# Designing a minibinder against bacterial cytidylate kinase

The target is a bacterial cytidylate kinase, an enzyme that phosphorylates CMP.

Target sequence: MKQQFIISIGREYGSGGRVIAEQLAKTLGIKFYDKNIIEQIANEKSLNLDQLKKFDEKARNIWLSRSVDGHSNSPEDTIAQMQFDFLKEKAESGESFVVLGRCASYVLRDYDCLIKVFVTSDMHHKMERIASIEHLDPLKVEDLIIKNNKKRKTYHNYYSKEKWGDSRYYDLIISTSKVGIDGAFDVVSNYVKKVIDE

Starting design: MSKSEILEKLSKFLEHYYKAKLAAAAKGGGGSSSMSDAEMEKEYKKFMTRLKKILKKYLANDDDDDDDDDDDLRLLQ

Co-folded model of the target and the binder:
Amino acid sequence: MKQQFIISIGREYGSGGRVIAEQLAKTLGIKFYDKNIIEQIANEKSLNLDQLKKFDEKARNIWLSRSVDGHSNSPEDTIAQMQFDFLKEKAESGESFVVLGRCASYVLRDYDCLIKVFVTSDMHHKMERIASIEHLDPLKVEDLIIKNNKKRKTYHNYYSKEKWGDSRYYDLIISTSKVGIDGAFDVVSNYVKKVIDE
Amino acid sequence: MSKSEILEKLSKFLEHYYKAKLAAAAKGGGGSSSMSDAEMEKEYKKFMTRLKKILKKYLANDDDDDDDDDDDLRLLQ
């Protein structure tokens, strides 16, 4: 039996959340979406001027009416809204997928098939992971982690009424600190399988 | 599809939405003619220049766990 399920993965920079999300999509045999939705939109929409003329009035009304909080006047808001609409279209079509970031836990909150996961880690483990991956001076790594997590929090909270990383808005919060990325993946995978089997 | 082709197609797609939005604002204002054709063209060029810069950042090949969402949210700072 194949029912629709969607997994949104929020994550702290350095926690390994992307690794878990990619592995989950691969293991479940479903699509993985991240900030590169832009490329997927271009491929799927077959963007050309003749098609846009056909949708001028309808698309204009939809776009103008989908302003989250009146921030639809900038290129940044325009791109974000396009990405949110893409995710909603995929959810409405019955597709199962994993999505990393993109405010997806809030954007897709009305879909009962959504499983909301947030991946965290303590600062020490994040610093160790990032220093190793980026070949960076450890003295600069903590500031980088703080900066990037502030960017993620700001993005999410700008488009969402739900606070980034707040446990009240997730079905599962998992730390990679004690069990490692592989151990956290096992927990997330088992949680998802339990939900799907229901 | 190459990244330059993706950039061009997305830019044209979003330009159509933005032009339609500006045209609706000009008609739906109901007040006075607050924006001339020249001013609208200037606003379109500003929007498209910035849009292309942002799209280039999204299309940059960056394989780390990082997402530069803040750079796209000028309205917050």

The 77-residue binder has two long helices joined by a glycine and serine linker, then a run of aspartates leading into a short third helix. It has no reliable placement on the target. All structures and binding outcomes here are computed, and none is measured. Each design is compared with the parent sequence, meaning the best one so far.

## The acidic stretch and the first helix

When you put D66E into the binder, predicted affinity holds. The longer side chain keeps its negative charge and lies against target Y13, whereas the aspartate has no dependable position. This contact brings no evident benefit, and the edit is dropped.

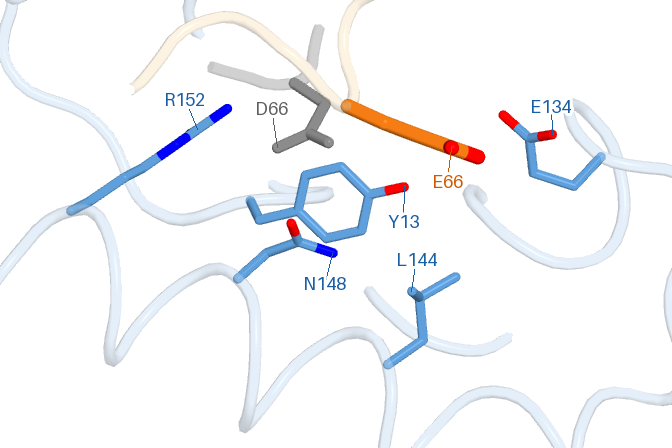
D66E near target Y13, N148 and R152, with the old side chain in gray, the new one in orange and target residues in blue. Here and below, any dashes link polar atoms that lie close in one sampled model; the text goes by what most predictions agree on, which may be fewer bonds.

With D69N/L76Q, modelled binding comes out about equal to the parent's. The edits remove a charge and a hydrophobic side chain from helix 3, but the binder still finds no settled position. Neither is kept.

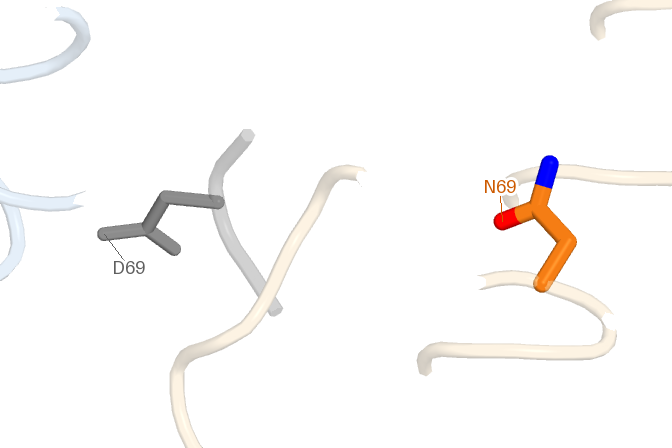
D69N, with the old binder laid onto the new pose and no target residue close enough to draw.

Under K21H, computed affinity does not move. A long, charged side chain on helix 1 becomes a shorter, mostly neutral ring. With placement uncertain in both cases, there are no contacts to compare, and K21 stays.

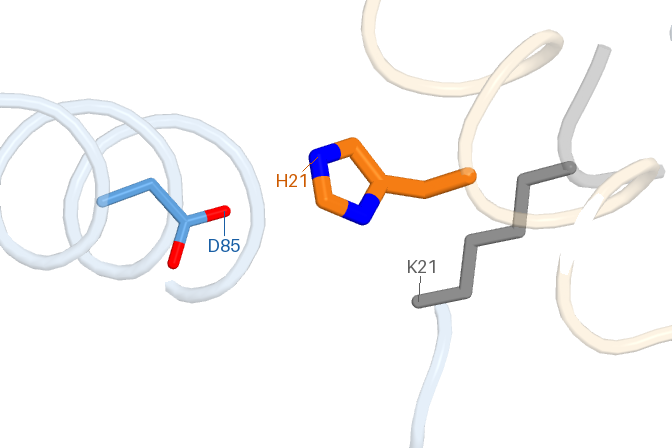
K21H near target D85, with the old binder laid onto the new pose.

The effect of F13L/L14A/H16K/L76F is strongly favorable for predicted binding. The previously unplaced binder now rests helix 1 on the target: L13 packs against target M82, A14 grazes T78 and M82, and K16 lies on L49. F76, in helix 3, finds no lasting partner. Smaller side chains at 13 and 14 may let the helix sit closer to this hydrophobic surface, though no edit is tested alone. This design becomes the parent sequence.

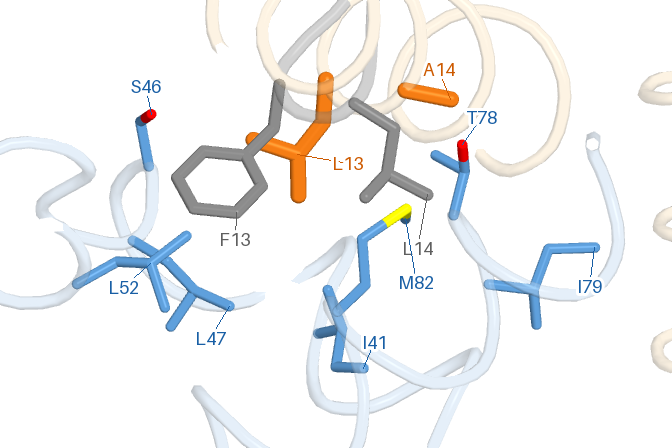
F13L and L14A, with target I41, L52, T78, I79 and M82 among the residues drawn.

## Position 58 and the tail

For Y58F, the predicted change in binding is a decrease. At the end of helix 2, both rings pack against target K35, I38 and I79. The pose shifts, and binder D70 gains a salt bridge to target R102. These contacts do not account for the loss. The tyrosine stays.

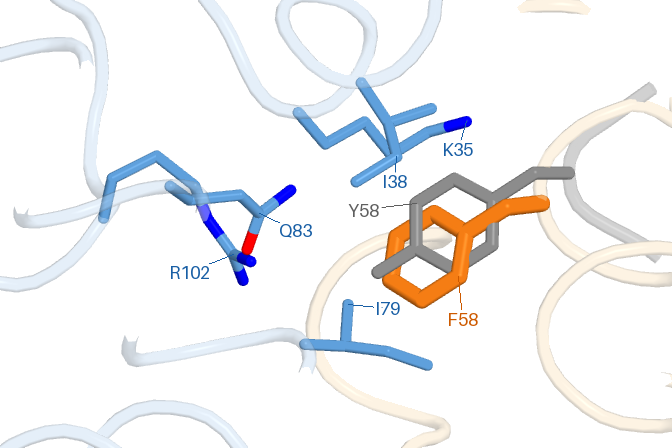
Y58F beside target K35, I38, I79, Q83 and R102.

When you put D66N/D71N into the binder, expected affinity is essentially unchanged. D66 only brushes target K35, N148 and R152, and the asparagine makes no persistent contact. Position 71 has no regular partner either way. These two charges seem to contribute little in this pose, and the parent is retained.

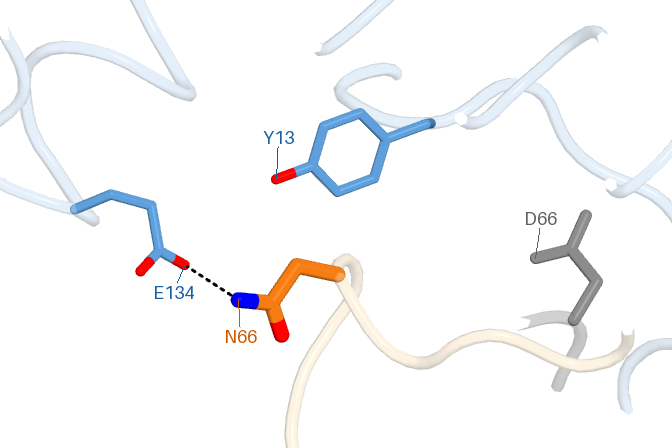
D66N near target Y13 and E134, with the old binder laid onto the new pose.

With Y58L/D71E, predicted binding comes out level with the parent's. Leucine only skims target N36, I38 and I79, replacing the tyrosine's fuller packing, and E71 is as unengaged as D71. The pose shifts and binder K9 leaves target A42. The tie suggests that position 58 can do without an aromatic ring. Neither edit carries forward.

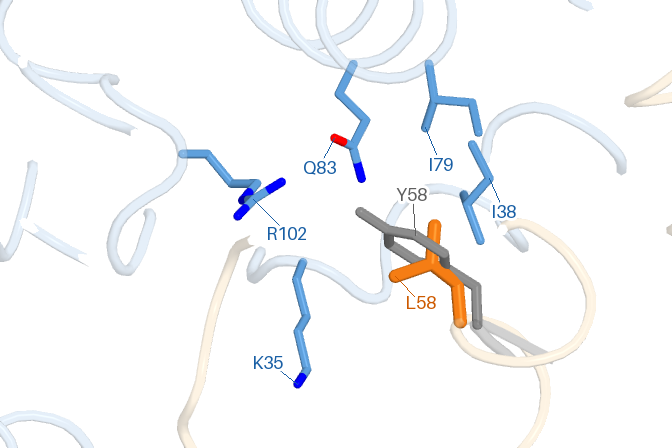
Y58L beside target K35, I38, I79, Q83 and R102.

Under D71W/D72L, modelled affinity moves upward. Two helix 3 aspartates with no stable contacts give way to hydrophobic residues: W71 packs on target V68 and E76, and L72 on target Y155 and Y158. In the shifted pose, binder K21 hydrogen bonds to the backbone of target R66, binder D68 pairs with target R102, and binder L73 meets target K150, while binder Y17 leaves target L52. Burying more nonpolar surface plausibly helps, but the gain belongs to the pair of edits. Both enter the parent sequence.

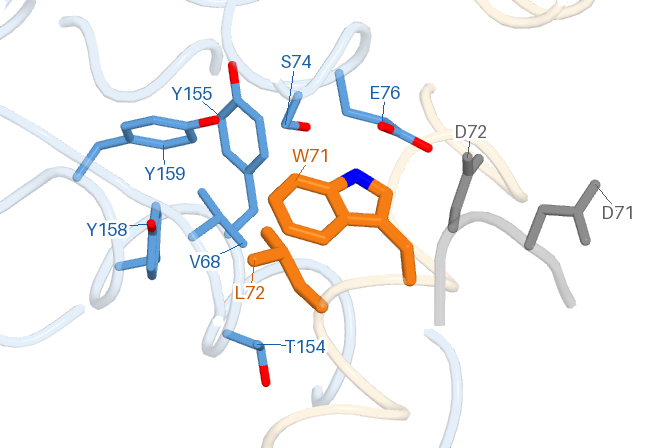
D71W and D72L near target V68, E76, Y155 and Y158, with the old binder laid onto the new pose.

## Packing along the second and third helices

The effect of I6Q/L55V/L72I/L73I is strongly unfavorable for predicted binding. On helix 1, Q6 keeps the contact with target A42 and adds a hydrogen bond to N43. On helix 2, L55 packs against target I38 and I79, but the shorter valine hardly reaches I79. In the tail, I72 adds target T154 to its tyrosine contacts, and I73 keeps K151 and T154 but loses K150.

Elsewhere, binder K21 loses its hydrogen bonds to the backbone of target W63 and R66, while binder K9 gains backbone bonds at target A42 and E44. Thinner packing at 55 and the loosened K21 are possible causes, though the four edits cannot be separated. All are discarded.

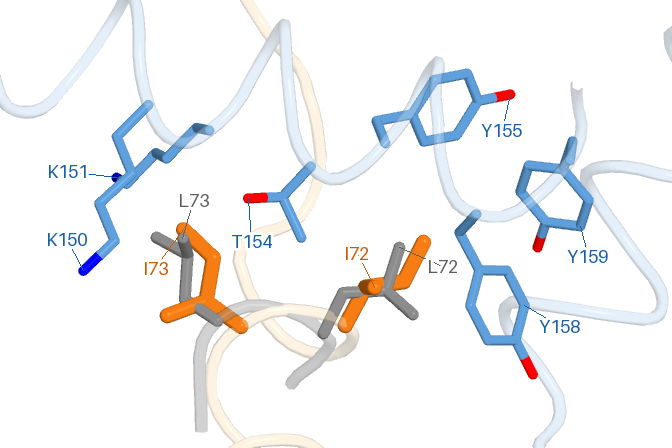
L72I and L73I beside target K150, K151, T154, Y155, Y158 and Y159.

For L55F, the computed change in binding is a decrease. The ring keeps leucine's contacts with target I38 and I79 and also reaches M82, and binder R74 gains a salt bridge to target E76. However, binder Y58 loses target I79 and binder W71 loses target V68. The extra bulk may disturb neighboring packing. Together with the valine design, this suggests that leucine is about the size this site accepts, and L55 stays.

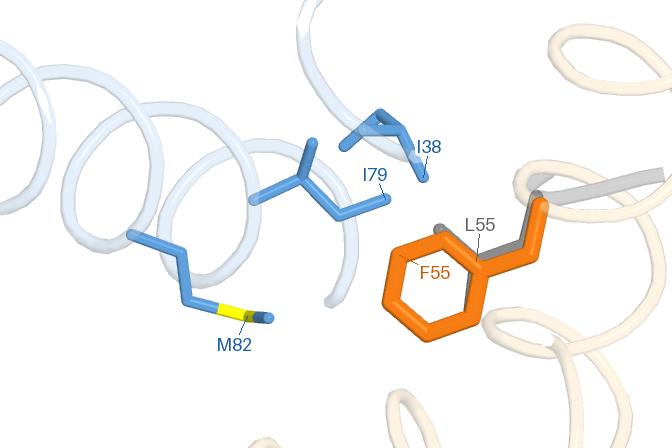
L55F beside target I38, I79 and M82.

When you put L73E into the binder, predicted affinity stays about the same. L73 lies on target K150, K151 and T154, whereas glutamate forms no lasting contact despite those lysines. Binder W71 also loses target V68. These tail contacts appear dispensable, and the parent is unchanged.

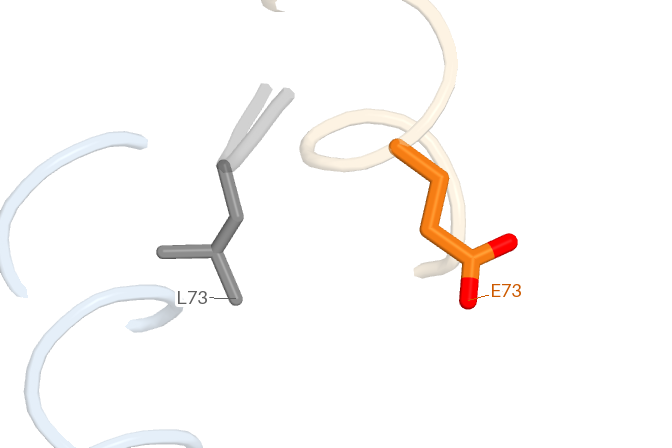
L73E, with the old binder laid onto the new pose and no target residue close enough to draw.

With Y58M, modelled binding comes out stronger than for the parent. Methionine keeps the packing on target I38 and I79 and gives up K35, and the salt bridge from binder D68 to target R102 disappears. A flexible, unbranched side chain may fit the two isoleucines better than a rigid ring or a branched leucine. That is an inference, since the contacts show only losses and the other replacements are tested in an earlier parent. M58 joins the parent sequence.

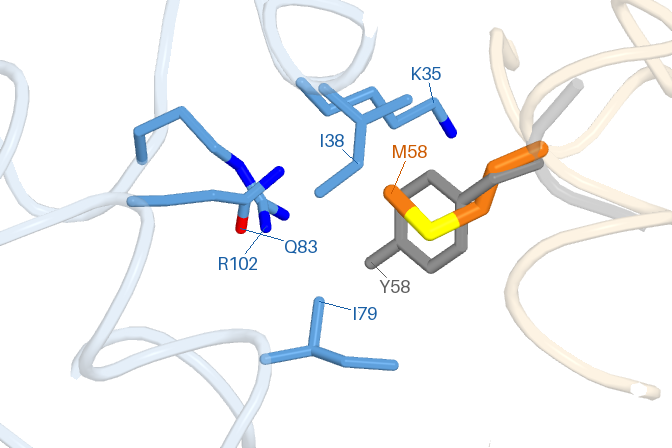
Y58M beside target K35, I38, I79, Q83 and R102.

## The aromatic residues and their neighbors

Under K16T/F47L/D66A/D68Y, expected affinity moves sharply downward, and the binder loses its defined placement. In the parent, F47 on helix 2 covers target N73, S74, P75 and T78, and D66 now forms a salt bridge with target R152. K16 merely grazes target L49, and D68 has no regular partner. Shrinking the ring at 47 is a plausible cause. The lost salt bridge may contribute, although removing that charge costs little in an earlier pose. None of the edits is isolated, and none is kept.

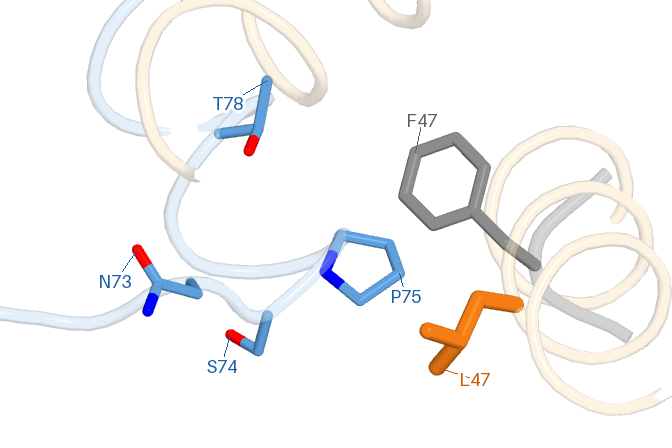
F47L beside target N73, S74, P75 and T78.

The effect of K3H/Y17Q/A20V/I54L is heavily unfavorable for predicted binding, again leaving no reliable pose. The parent's Y17 packs among target L49, W63, T78, Q81, M82 and D85 and hydrogen bonds to D85. Glutamine can form hydrogen bonds but lacks the broad ring. A20 sits lightly against target L49, R60, W63 and L64, where valine may be too bulky. I54 packs on target E76 and I79, and K3 just reaches target E39. Losing Y17 is the likeliest cause, though unproven, and the parent stands.

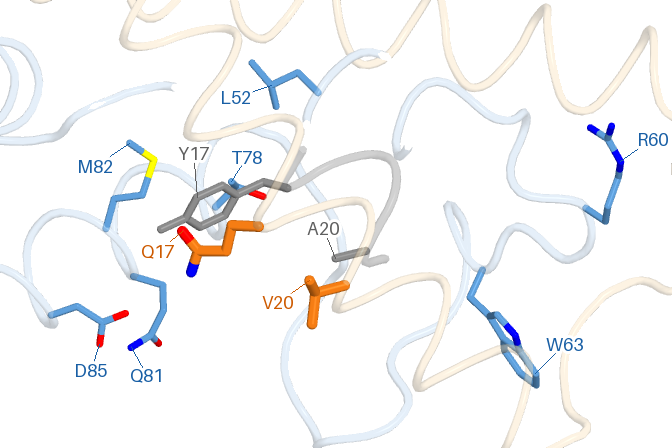
Y17Q and A20V, with target R60, W63, T78, Q81, M82 and D85 among the residues drawn.

For Y18H/A20K, the predicted change in binding is a large decrease. H18 keeps the tyrosine's contact with target N73, adds W63 and T78, and hydrogen bonds to T78. K20 loses even the light contacts of alanine. The pose shifts, with binder I54 gaining target P75 and binder Y17 coming away from target L49, T78 and Q81. A long lysine may not fit the alanine's space near target R60, displacing Y17, although H18 could also be responsible. Both edits are dropped.

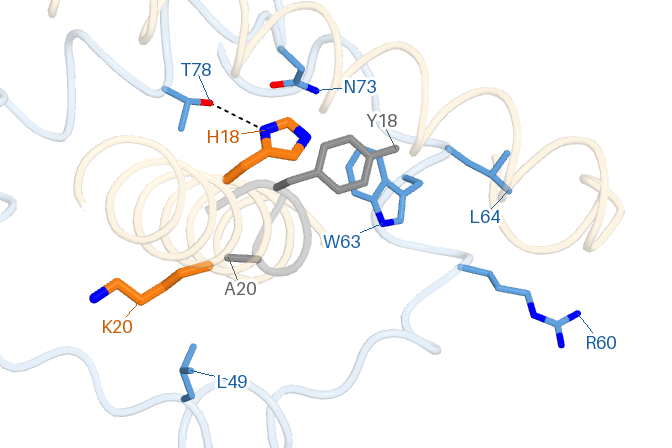
Y18H and A20K beside target L49, R60, W63, L64, N73 and T78.

## The resulting complex

The best design overall carries F13L/L14A/H16K/L76F, D71W/D72L and Y58M. Its predicted binding is far better than that of the start, and its interface is modelled with confidence.

Final sequence: MSKSEILEKLSKLAEKYYKAKLAAAAKGGGGSSSMSDAEMEKEYKKFMTRLKKILKKMLANDDDDDDDDDWLLRLFQ

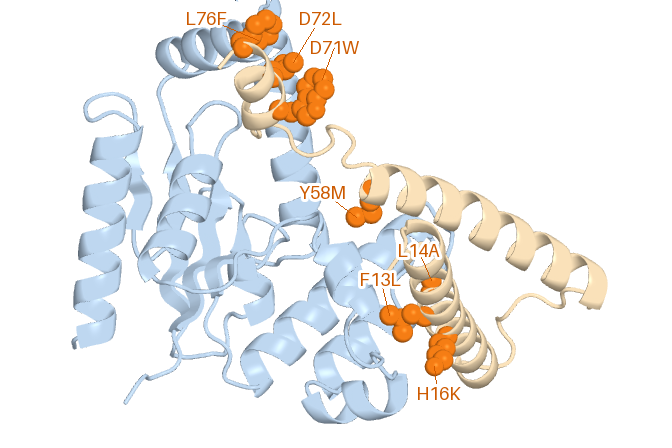
The whole final complex, with the target in pale blue, the binder in pale orange and side chains that differ from the start as orange spheres.

## What this target wants from a binder

The predictions favor two helices laid across a largely hydrophobic target surface. On helix 1, binder I6 and L10 cover the region of target I38 to A42, and L13 meets target M82. Binder Y17 supplies a broad ring and a hydrogen bond to target D85. Binder K21 reaches the backbone of target W63, R66 and S72 and pairs with D77, which suits a long, positive side chain. Alanine at binder positions 14 and 20 appears to leave room for close approach.

On helix 2, the modelled interface uses an aromatic F47 over target N73 to T78, and aliphatic L51, I54, L55 and M58 around target I79, with the last two also on I38. Leucine is preferred at 55 and methionine at 58. Salt bridges line the edges, from binder R50, D65 and D66 to target E76, R18 and R152 respectively. The hydrophobic pair W71/L72 is favored over aspartates, although neither is among the final model's main contacts, and position 73 tolerates a charge.

The predictions argue against phenylalanine at 55 or 58. With less certainty, because these edits come in groups, they also disfavor shrinking Y17, F47 or L55 and enlarging A20. Extra hydrogen bonds or salt bridges are not expected to make up for disturbed central packing.